# Design review: a minibinder against DsrE

The target was the sulfur reduction protein DsrE from Bacteroidota, and the binder was a 73-residue design with two helices joined by a loop. All structures and binding outcomes here were computed, and none was measured in the lab.

Target sequence: MKATSFLKKIITVILIAVASFQLHAQESNVPVEKSHRIVFQMTTSDTLAHKALMKQLKNIKSVSPSTNIEIVCHGPGLTMMMKTKTTVLKDIQISKELGVVFNTCEFSLKERNVDKSEIIAESNFVKAGIIYIVEKVEAGYVYIKSGF

Starting design: DEILRAMIRILEILIRILVRFVRSAASSGRPLSPGMYESAYSTLQLLREELDEVEAELRAAERREAGRGGAAA

This is the structural model for those sequences.
Amino acid sequence: MKATSFLKKIITVILIAVASFQLHAQESNVPVEKSHRIVFQMTTSDTLAHKALMKQLKNIKSVSPSTNIEIVCHGPGLTMMMKTKTTVLKDIQISKELGVVFNTCEFSLKERNVDKSEIIAESNFVKAGIIYIVEKVEAGYVYIKSGF
Amino acid sequence: DEILRAMIRILEILIRILVRFVRSAASSGRPLSPGMYESAYSTLQLLREELDEVEAELRAAERREAGRGGAAA
């Protein structure tokens, strides 16, 4: 990478940030969006479903940035969180930095003979995914099964 | 080397500032508009990609230095 190319990228980022601040100031009359609490369950190894979920997270945050989102990967869905199988690592990394919580079911790992070391660092672990989801719903989260 | 390390530091600072801005706004009484959030997400993606590229370049430079030192031994 050349230093001039790096400088151009940084200048582009700064220009985008300045433009964004100007738009935010002009949008001061926009009503505050309602905050929600959502727990998604990912149950399939289908990589199109994984990509669709990540797009849905972006869309939700684009209309409701204060919404709290947790993901529970359960059964075959644990492949979304596996180092060697995930097709959505960059989206997971960014989403986690912006507050999305990712969880992997330990019983699913055991049943599928997958070691925790095979799971990306961005994931927490929960003993039983179903109970974790039930506890979140009892705490006021809305449950959504992720699929198509 | 020193330039690559400086670029990494700048990128890390920018990422940290942007993340704190987005998360602070989300927890405040005036969260970011959807357009603002989309811009922040795209900017984080660009910064993260650039950081990965610069870190890879630094590792390559360090391997070249180690190879020259090892060849001299």

The binder's first helix laid Met7 and Leu11 against target Phe6, and Val19 and Val22 against target Glu97 and Leu98. Its second helix met two surfaces. Met36, Ser39, Leu47, Glu50 and Glu53 followed the target's N-terminal helix between Lys9 and His24. Tyr37, Tyr41, Leu44 and Arg48 faced the target's helical stretches at Lys58 to Val63 and Lys90 to Leu98.

## The target's N-terminal helix and Glu97

In round 1, the predicted affinity conferred by Ser39Met exceeded that of the starting design. Serine had hydrogen-bonded to target Ser20, whereas methionine reached target Ile16, and binder Ala26 and Pro31 settled against target Pro65. The hydrogen bond was apparently dispensable along this largely nonpolar helix. The variant became the running best.

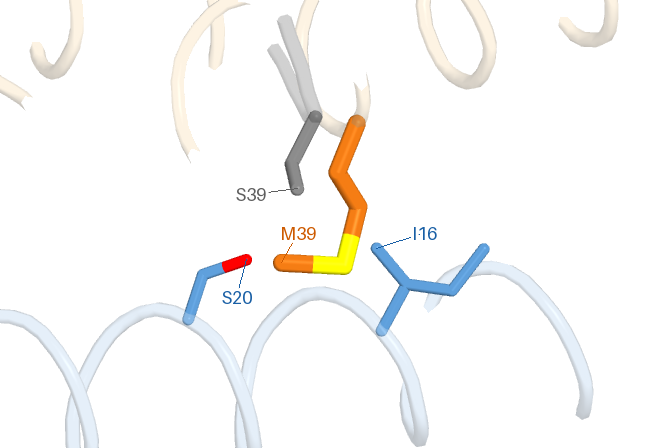
Ser39Met beside target Ile16 and Ser20, with the old side chain gray, the new one orange and target residues blue. In every panel, a dashed line is a polar contact in that particular model; the text counts only contacts that most of the models share.

With Val19Thr/Leu32Lys in place in round 2, the binder was predicted to bind far worse. Val19 had touched target Glu97, and loop residue Leu32 target His24. Both changes put polar groups at hydrophobic positions, but no reliable pose emerged to show which mattered. Neither was kept.

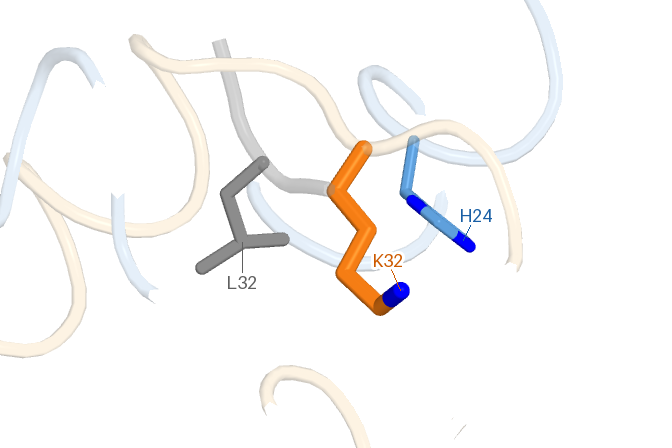
Leu32Lys in the binder's loop, near target His24.

When round 3 introduced Met7Gln/Val19Ala, the computed verdict was improvement. These first-helix positions kept their respective target partners, Phe6 and Glu97. Binder Ile15 also reached Glu97, and binder Ser33 gained a hydrogen bond to target Glu27. The smaller alanine may have let the helix settle differently, though neither change was tested alone. Both were carried forward.

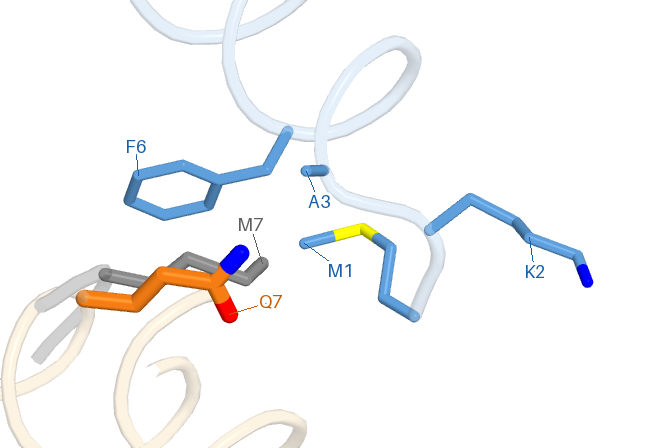
Met7Gln beside target Met1, Lys2, Ala3 and Phe6.

## The helix ends flanking the binder's loop

With Tyr37Val applied in round 4, modelled binding was greatly reduced. Tyrosine, early in the second helix, had rested against target Lys61 and Ser62, and the variant could not be placed with confidence. A short, beta-branched valine probably lacked the ring's reach and suited the helix less well. Tyr37 stayed.

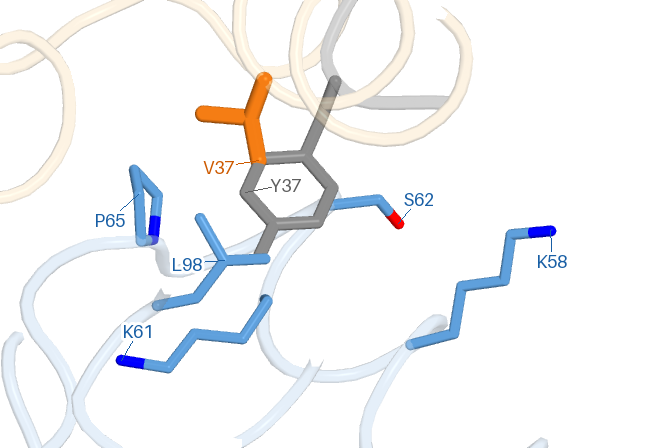
Tyr37Val among target Lys58, Lys61, Ser62, Pro65 and Leu98.

In round 5, the affinity predicted for Met36Ala trailed that of the running best. Methionine had spread across target Ser20, Phe21 and His24, while alanine only grazed the last two. Lost packing was the likely cost, and the change was dropped.

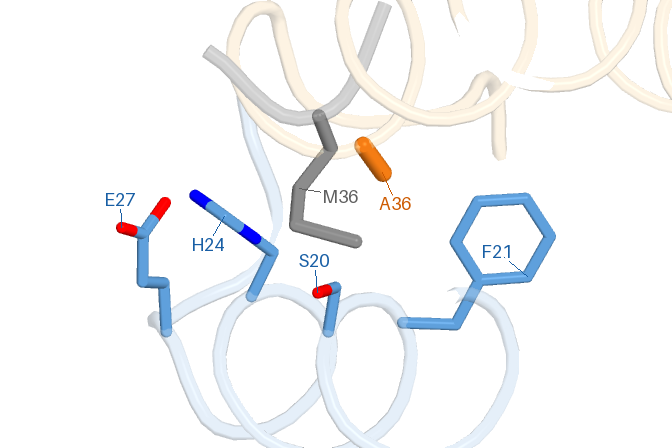
Met36Ala facing target Ser20, Phe21, His24 and Glu27.

With Met36Phe in place in round 6, the binder was expected to bind about as well as the running best. The ring retained only target Ser20, while contacts shifted elsewhere: binder Tyr37 gained target Leu98, and binder Ser33 lost its hydrogen bond. Together with the alanine result, this suggested that hydrophobic bulk mattered more here than exact shape. Met36 was retained.

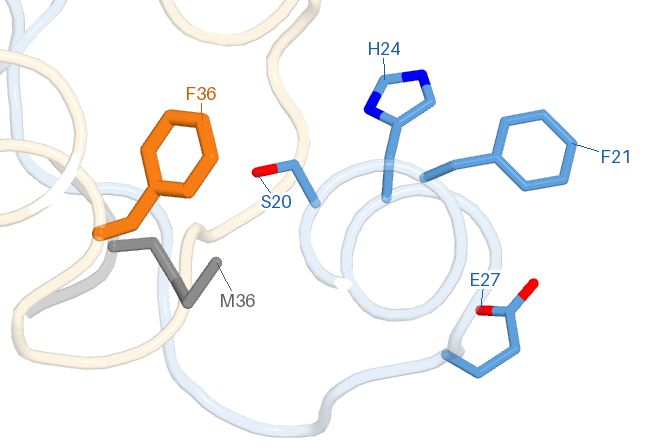
Met36Phe facing target Ser20, Phe21, His24 and Glu27.

For Val22Phe in round 7, the computed verdict was impairment. Either side chain, late in the first helix, contacted target Leu98, but with phenylalanine, binder Ala26 and Pro31 left target Pro65, and binder Pro34 left target Ser62. The larger ring may have displaced the loop region, with the new contacts there failing to compensate. Val22 stayed.

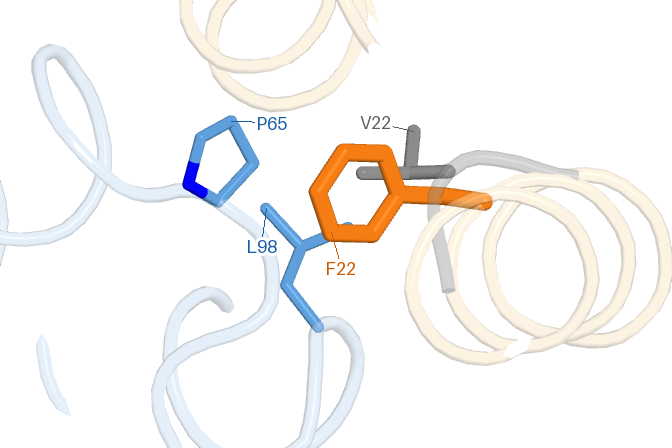
Val22Phe near target Pro65 and Leu98.

## The target's Lys58 and Lys90 helices

With Arg48Phe applied in round 8, predicted binding was enhanced. Arginine by then lay against target Lys90 and Gln93, and phenylalanine kept both while adding target Ile94 and Glu97. The ring plausibly covered the isoleucine and the aliphatic parts of its polar neighbours, without putting a positive charge beside the lysine. This became the running best.

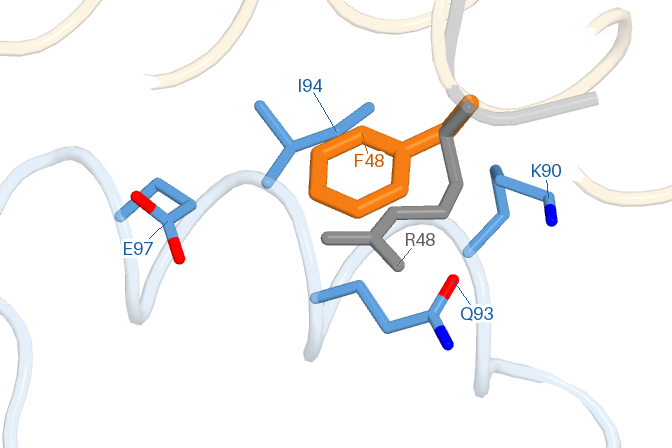
Arg48Phe against target Lys90, Gln93, Ile94 and Glu97.

In round 9, the modelled affinity of Tyr37Phe/Gln45Ser fell far behind that of the running best. Phe37 retained target Lys61 and Ser62 and added Lys58, but Ser45 scarcely reached target Ile94, where glutamine had rested. The salt bridge from binder Glu53 to target Lys9 also disappeared. The pair was dropped.

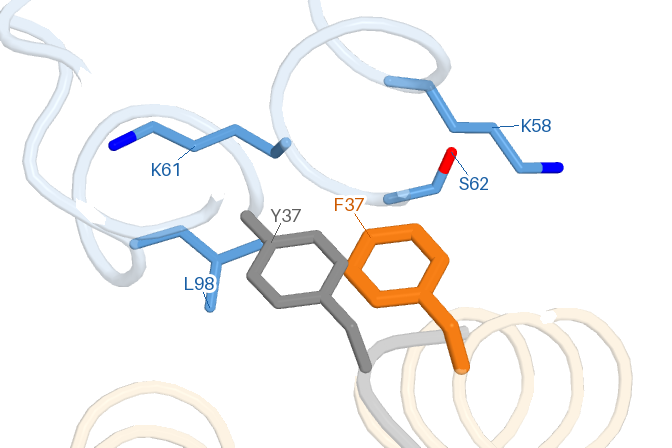
Tyr37Phe among target Lys58, Lys61, Ser62 and Leu98.

With only Tyr37Phe in place in round 10, the binder was predicted to bind worse. The ring again added target Lys58, yet binder Pro34 lost target Ser62 and binder Leu44 lost target Leu98. The hydroxyl seemed useful, although no hydrogen bond explained why, and tyrosine stayed. The milder loss implied that Gln45Ser had added to the previous round's decline.

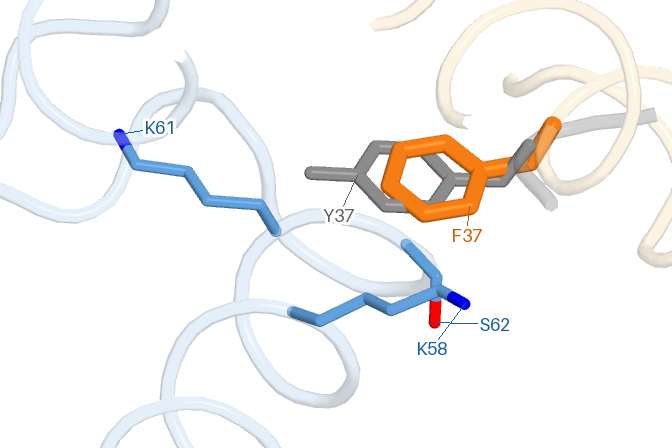
Tyr37Phe near target Lys58, Lys61 and Ser62, with the old binder laid onto the new pose.

## The loop region and both faces of the second helix

When round 11 introduced Arg30Lys/Asp52Gln, the computed verdict was severe impairment. Loop residue Arg30 had only brushed target Asn29, and lysine found no lasting partner. Gln52 gave up aspartate's salt bridge to target Lys90, which also lost contact with binder Phe48. Disruption there seemed the likelier cause, but the changes were not separated. Neither was kept.

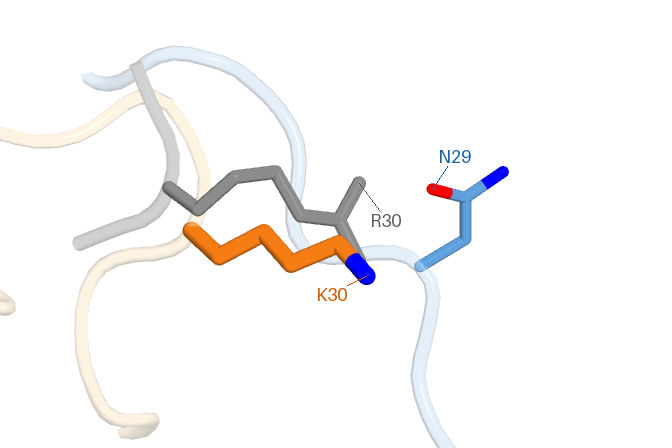
Arg30Lys in the binder's loop, near target Asn29.

With Ser27Gln/Met39Ala/Gln45Ser/Asp52Asn applied in round 12, modelled binding was enhanced. Position 27 made no consistent target contact before or after. Met39 by then only skimmed target Ser20, whereas alanine fitted against target Ser20 and Phe21. Ser45 exchanged contact with target Ile94 for a hydrogen bond to target Lys90, and Asn52 traded the salt bridge with that lysine for a hydrogen bond to target Gln93.

Binder Ser33 and the Gly35 backbone also gained hydrogen bonds to target Glu27. Smaller side chains may have let the second helix sit closer, though no single change could be credited. All four were carried forward, including Gln45Ser, which had looked unfavorable in different company.

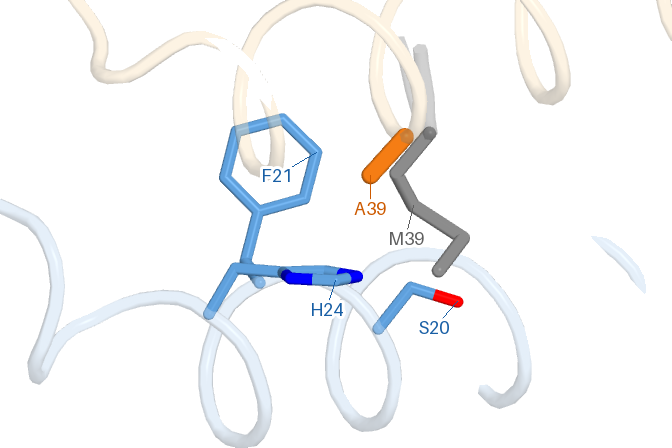
Met39Ala beside target Ser20, Phe21 and His24.

In round 13, the predicted affinity conferred by Arg23Tyr trailed that of the running best by a wide margin. Arginine had leaned on target Leu98 from the first helix, while tyrosine held no stable contact, and binder Phe48 lost target Lys90. A rigid ring perhaps could not follow the flexible arginine's path. Arg23 stayed.

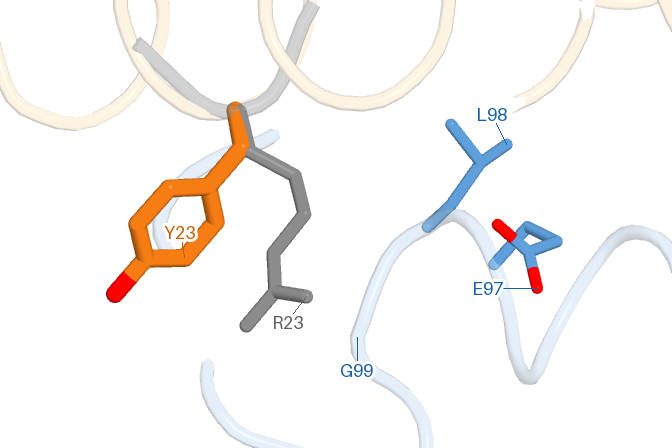
Arg23Tyr near target Glu97, Leu98 and Gly99.

With Ser33Pro/Thr43Tyr in place in round 14, the binder was expected to bind far worse. Proline, which cannot donate a hydrogen bond, touched target His24 instead of Glu27, and binder Gly35 lost its bond to that glutamate too. Position 43 moved from target Ala17 to Ile16. Either an altered loop or crowding by tyrosine could have been responsible, and both changes were dropped.

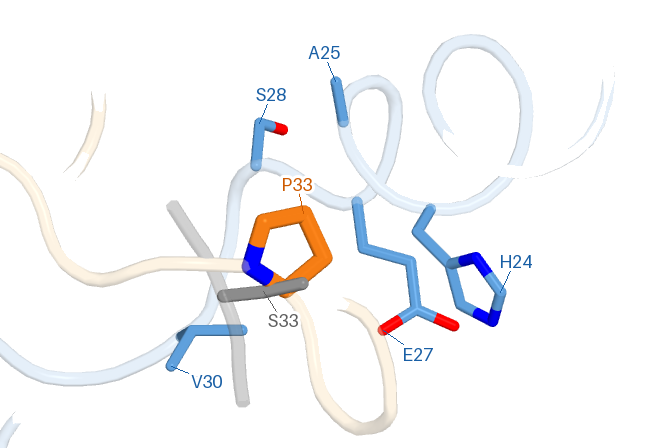
Ser33Pro beside target His24, Ala25, Glu27, Ser28 and Val30.

## Around the target's lysines

For Glu53Lys in round 15, the computed verdict was essentially no change. A salt bridge to target Lys9 gave way to two positive charges close together, while binder Phe21 gained contact with the target's own Phe21. The bridge may have contributed little, as is common when water screens a charge pair. Glu53 was retained.

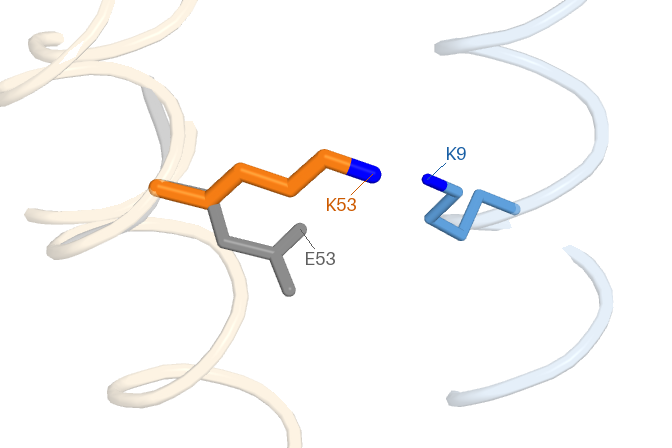
Glu53Lys next to target Lys9.

With Glu38Gln/Leu44Ile applied in round 16, predicted binding was sharply reduced. Glutamate had lain against target Lys58, which neutral glutamine only grazed. Ile44 kept leucine's target partners, Ile94 and Leu98, but target Lys90 lost its hydrogen bond with binder Ser45 and its contact with binder Phe48. Lost charge attraction or beta-branching within the helix might have explained the result. Neither change was kept.

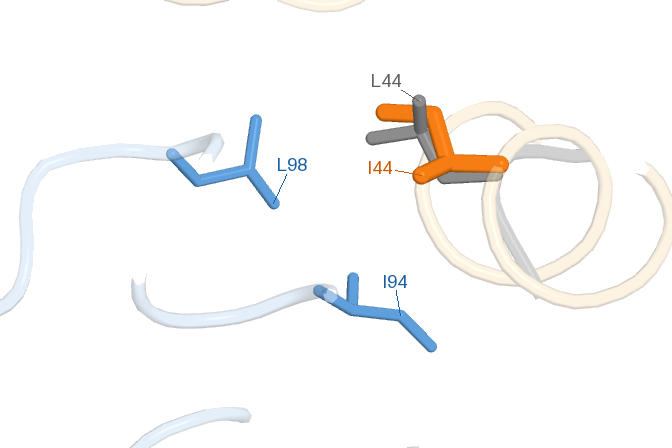
Leu44Ile against target Ile94 and Leu98.

In round 17, the affinity computed for Ile10Arg/Pro34Ala/Phe48Tyr/Glu53Tyr fell far below that of the running best. The original residues had engaged target Phe6, Ser62, the patch around Ile94, and Lys9, respectively. The variant gave no trustworthy pose, so contacts could not apportion the loss, and all four changes were discarded.

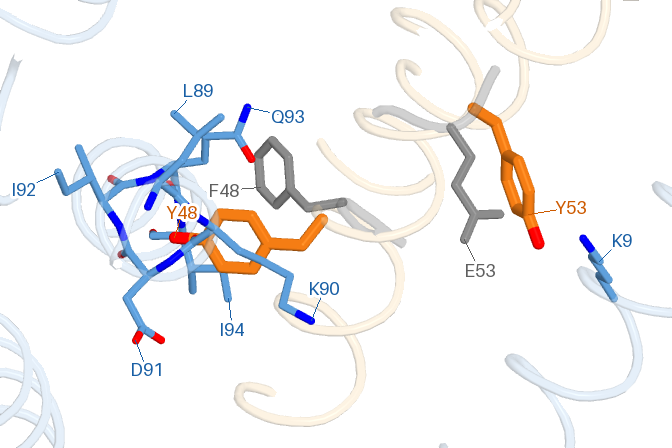
Phe48Tyr and Glu53Tyr near target Lys9 and Leu89 to Ile94, with the variant laid onto the earlier design's pose.

With Ser45Arg in place in round 18, the binder was predicted to bind worse. Arginine formed a salt bridge with target Asp91 and touched Ile94, but gave up serine's hydrogen bond to target Lys90. Binder Phe48 also lost that lysine, and binder Ser33 lost its bond to target Glu27. The new bridge apparently did not repay those losses, and Ser45 stayed.

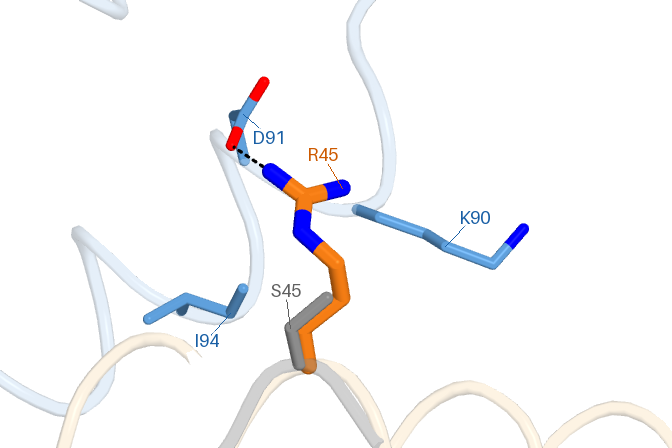
Ser45Arg among target Lys90, Asp91 and Ile94.

## The whole interface

The best design overall came from round 12 and was predicted to bind far better than the start, with a confidently modelled interface. It carried Met7Gln/Val19Ala/Ser27Gln/Ser39Ala/Gln45Ser/Arg48Phe/Asp52Asn.

Final design: DEILRAQIRILEILIRILARFVRSAAQSGRPLSPGMYEAAYSTLSLLFEELNEVEAELRAAERREAGRGGAAA

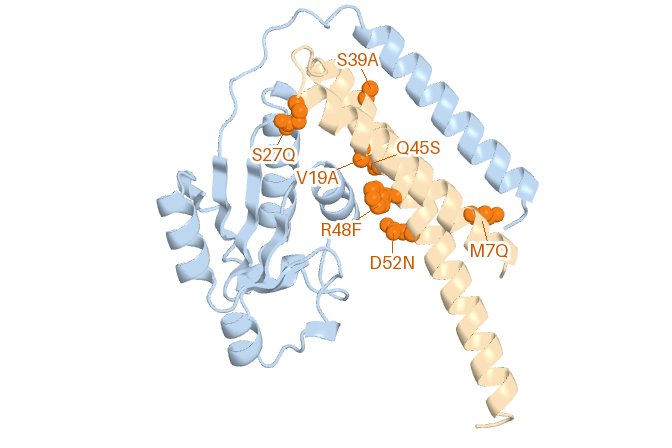
The final complex, with the target pale blue, the binder pale orange and side chains that differ from the start as orange spheres.

Among single changes, the predictions favored phenylalanine at binder position 48 over the target's Ile94 patch, tyrosine at 37 against target Lys61 and Ser62, and a bulky hydrophobe at 36 on the target's N-terminal helix. They also favored a nonpolar residue at 39, and Val22 and Arg23 beside target Leu98. Support for binder Gln7, Ala19, Ser33, Glu38, Ala39, Leu44 and Asn52 came only from combined changes. Binder Ser45 suited the final context, while position 53 tolerated charge reversal.

The predictions argued against aromatic rings at binder positions 22 and 23, trimming Met36 or Tyr37, and arginine at 45. Contact between binder Phe48 and target Lys90 looked worth preserving, since it vanished in several variants with weaker predicted binding. Overall, they favored a close-fitting second helix, and an added salt bridge was no guarantee of a gain.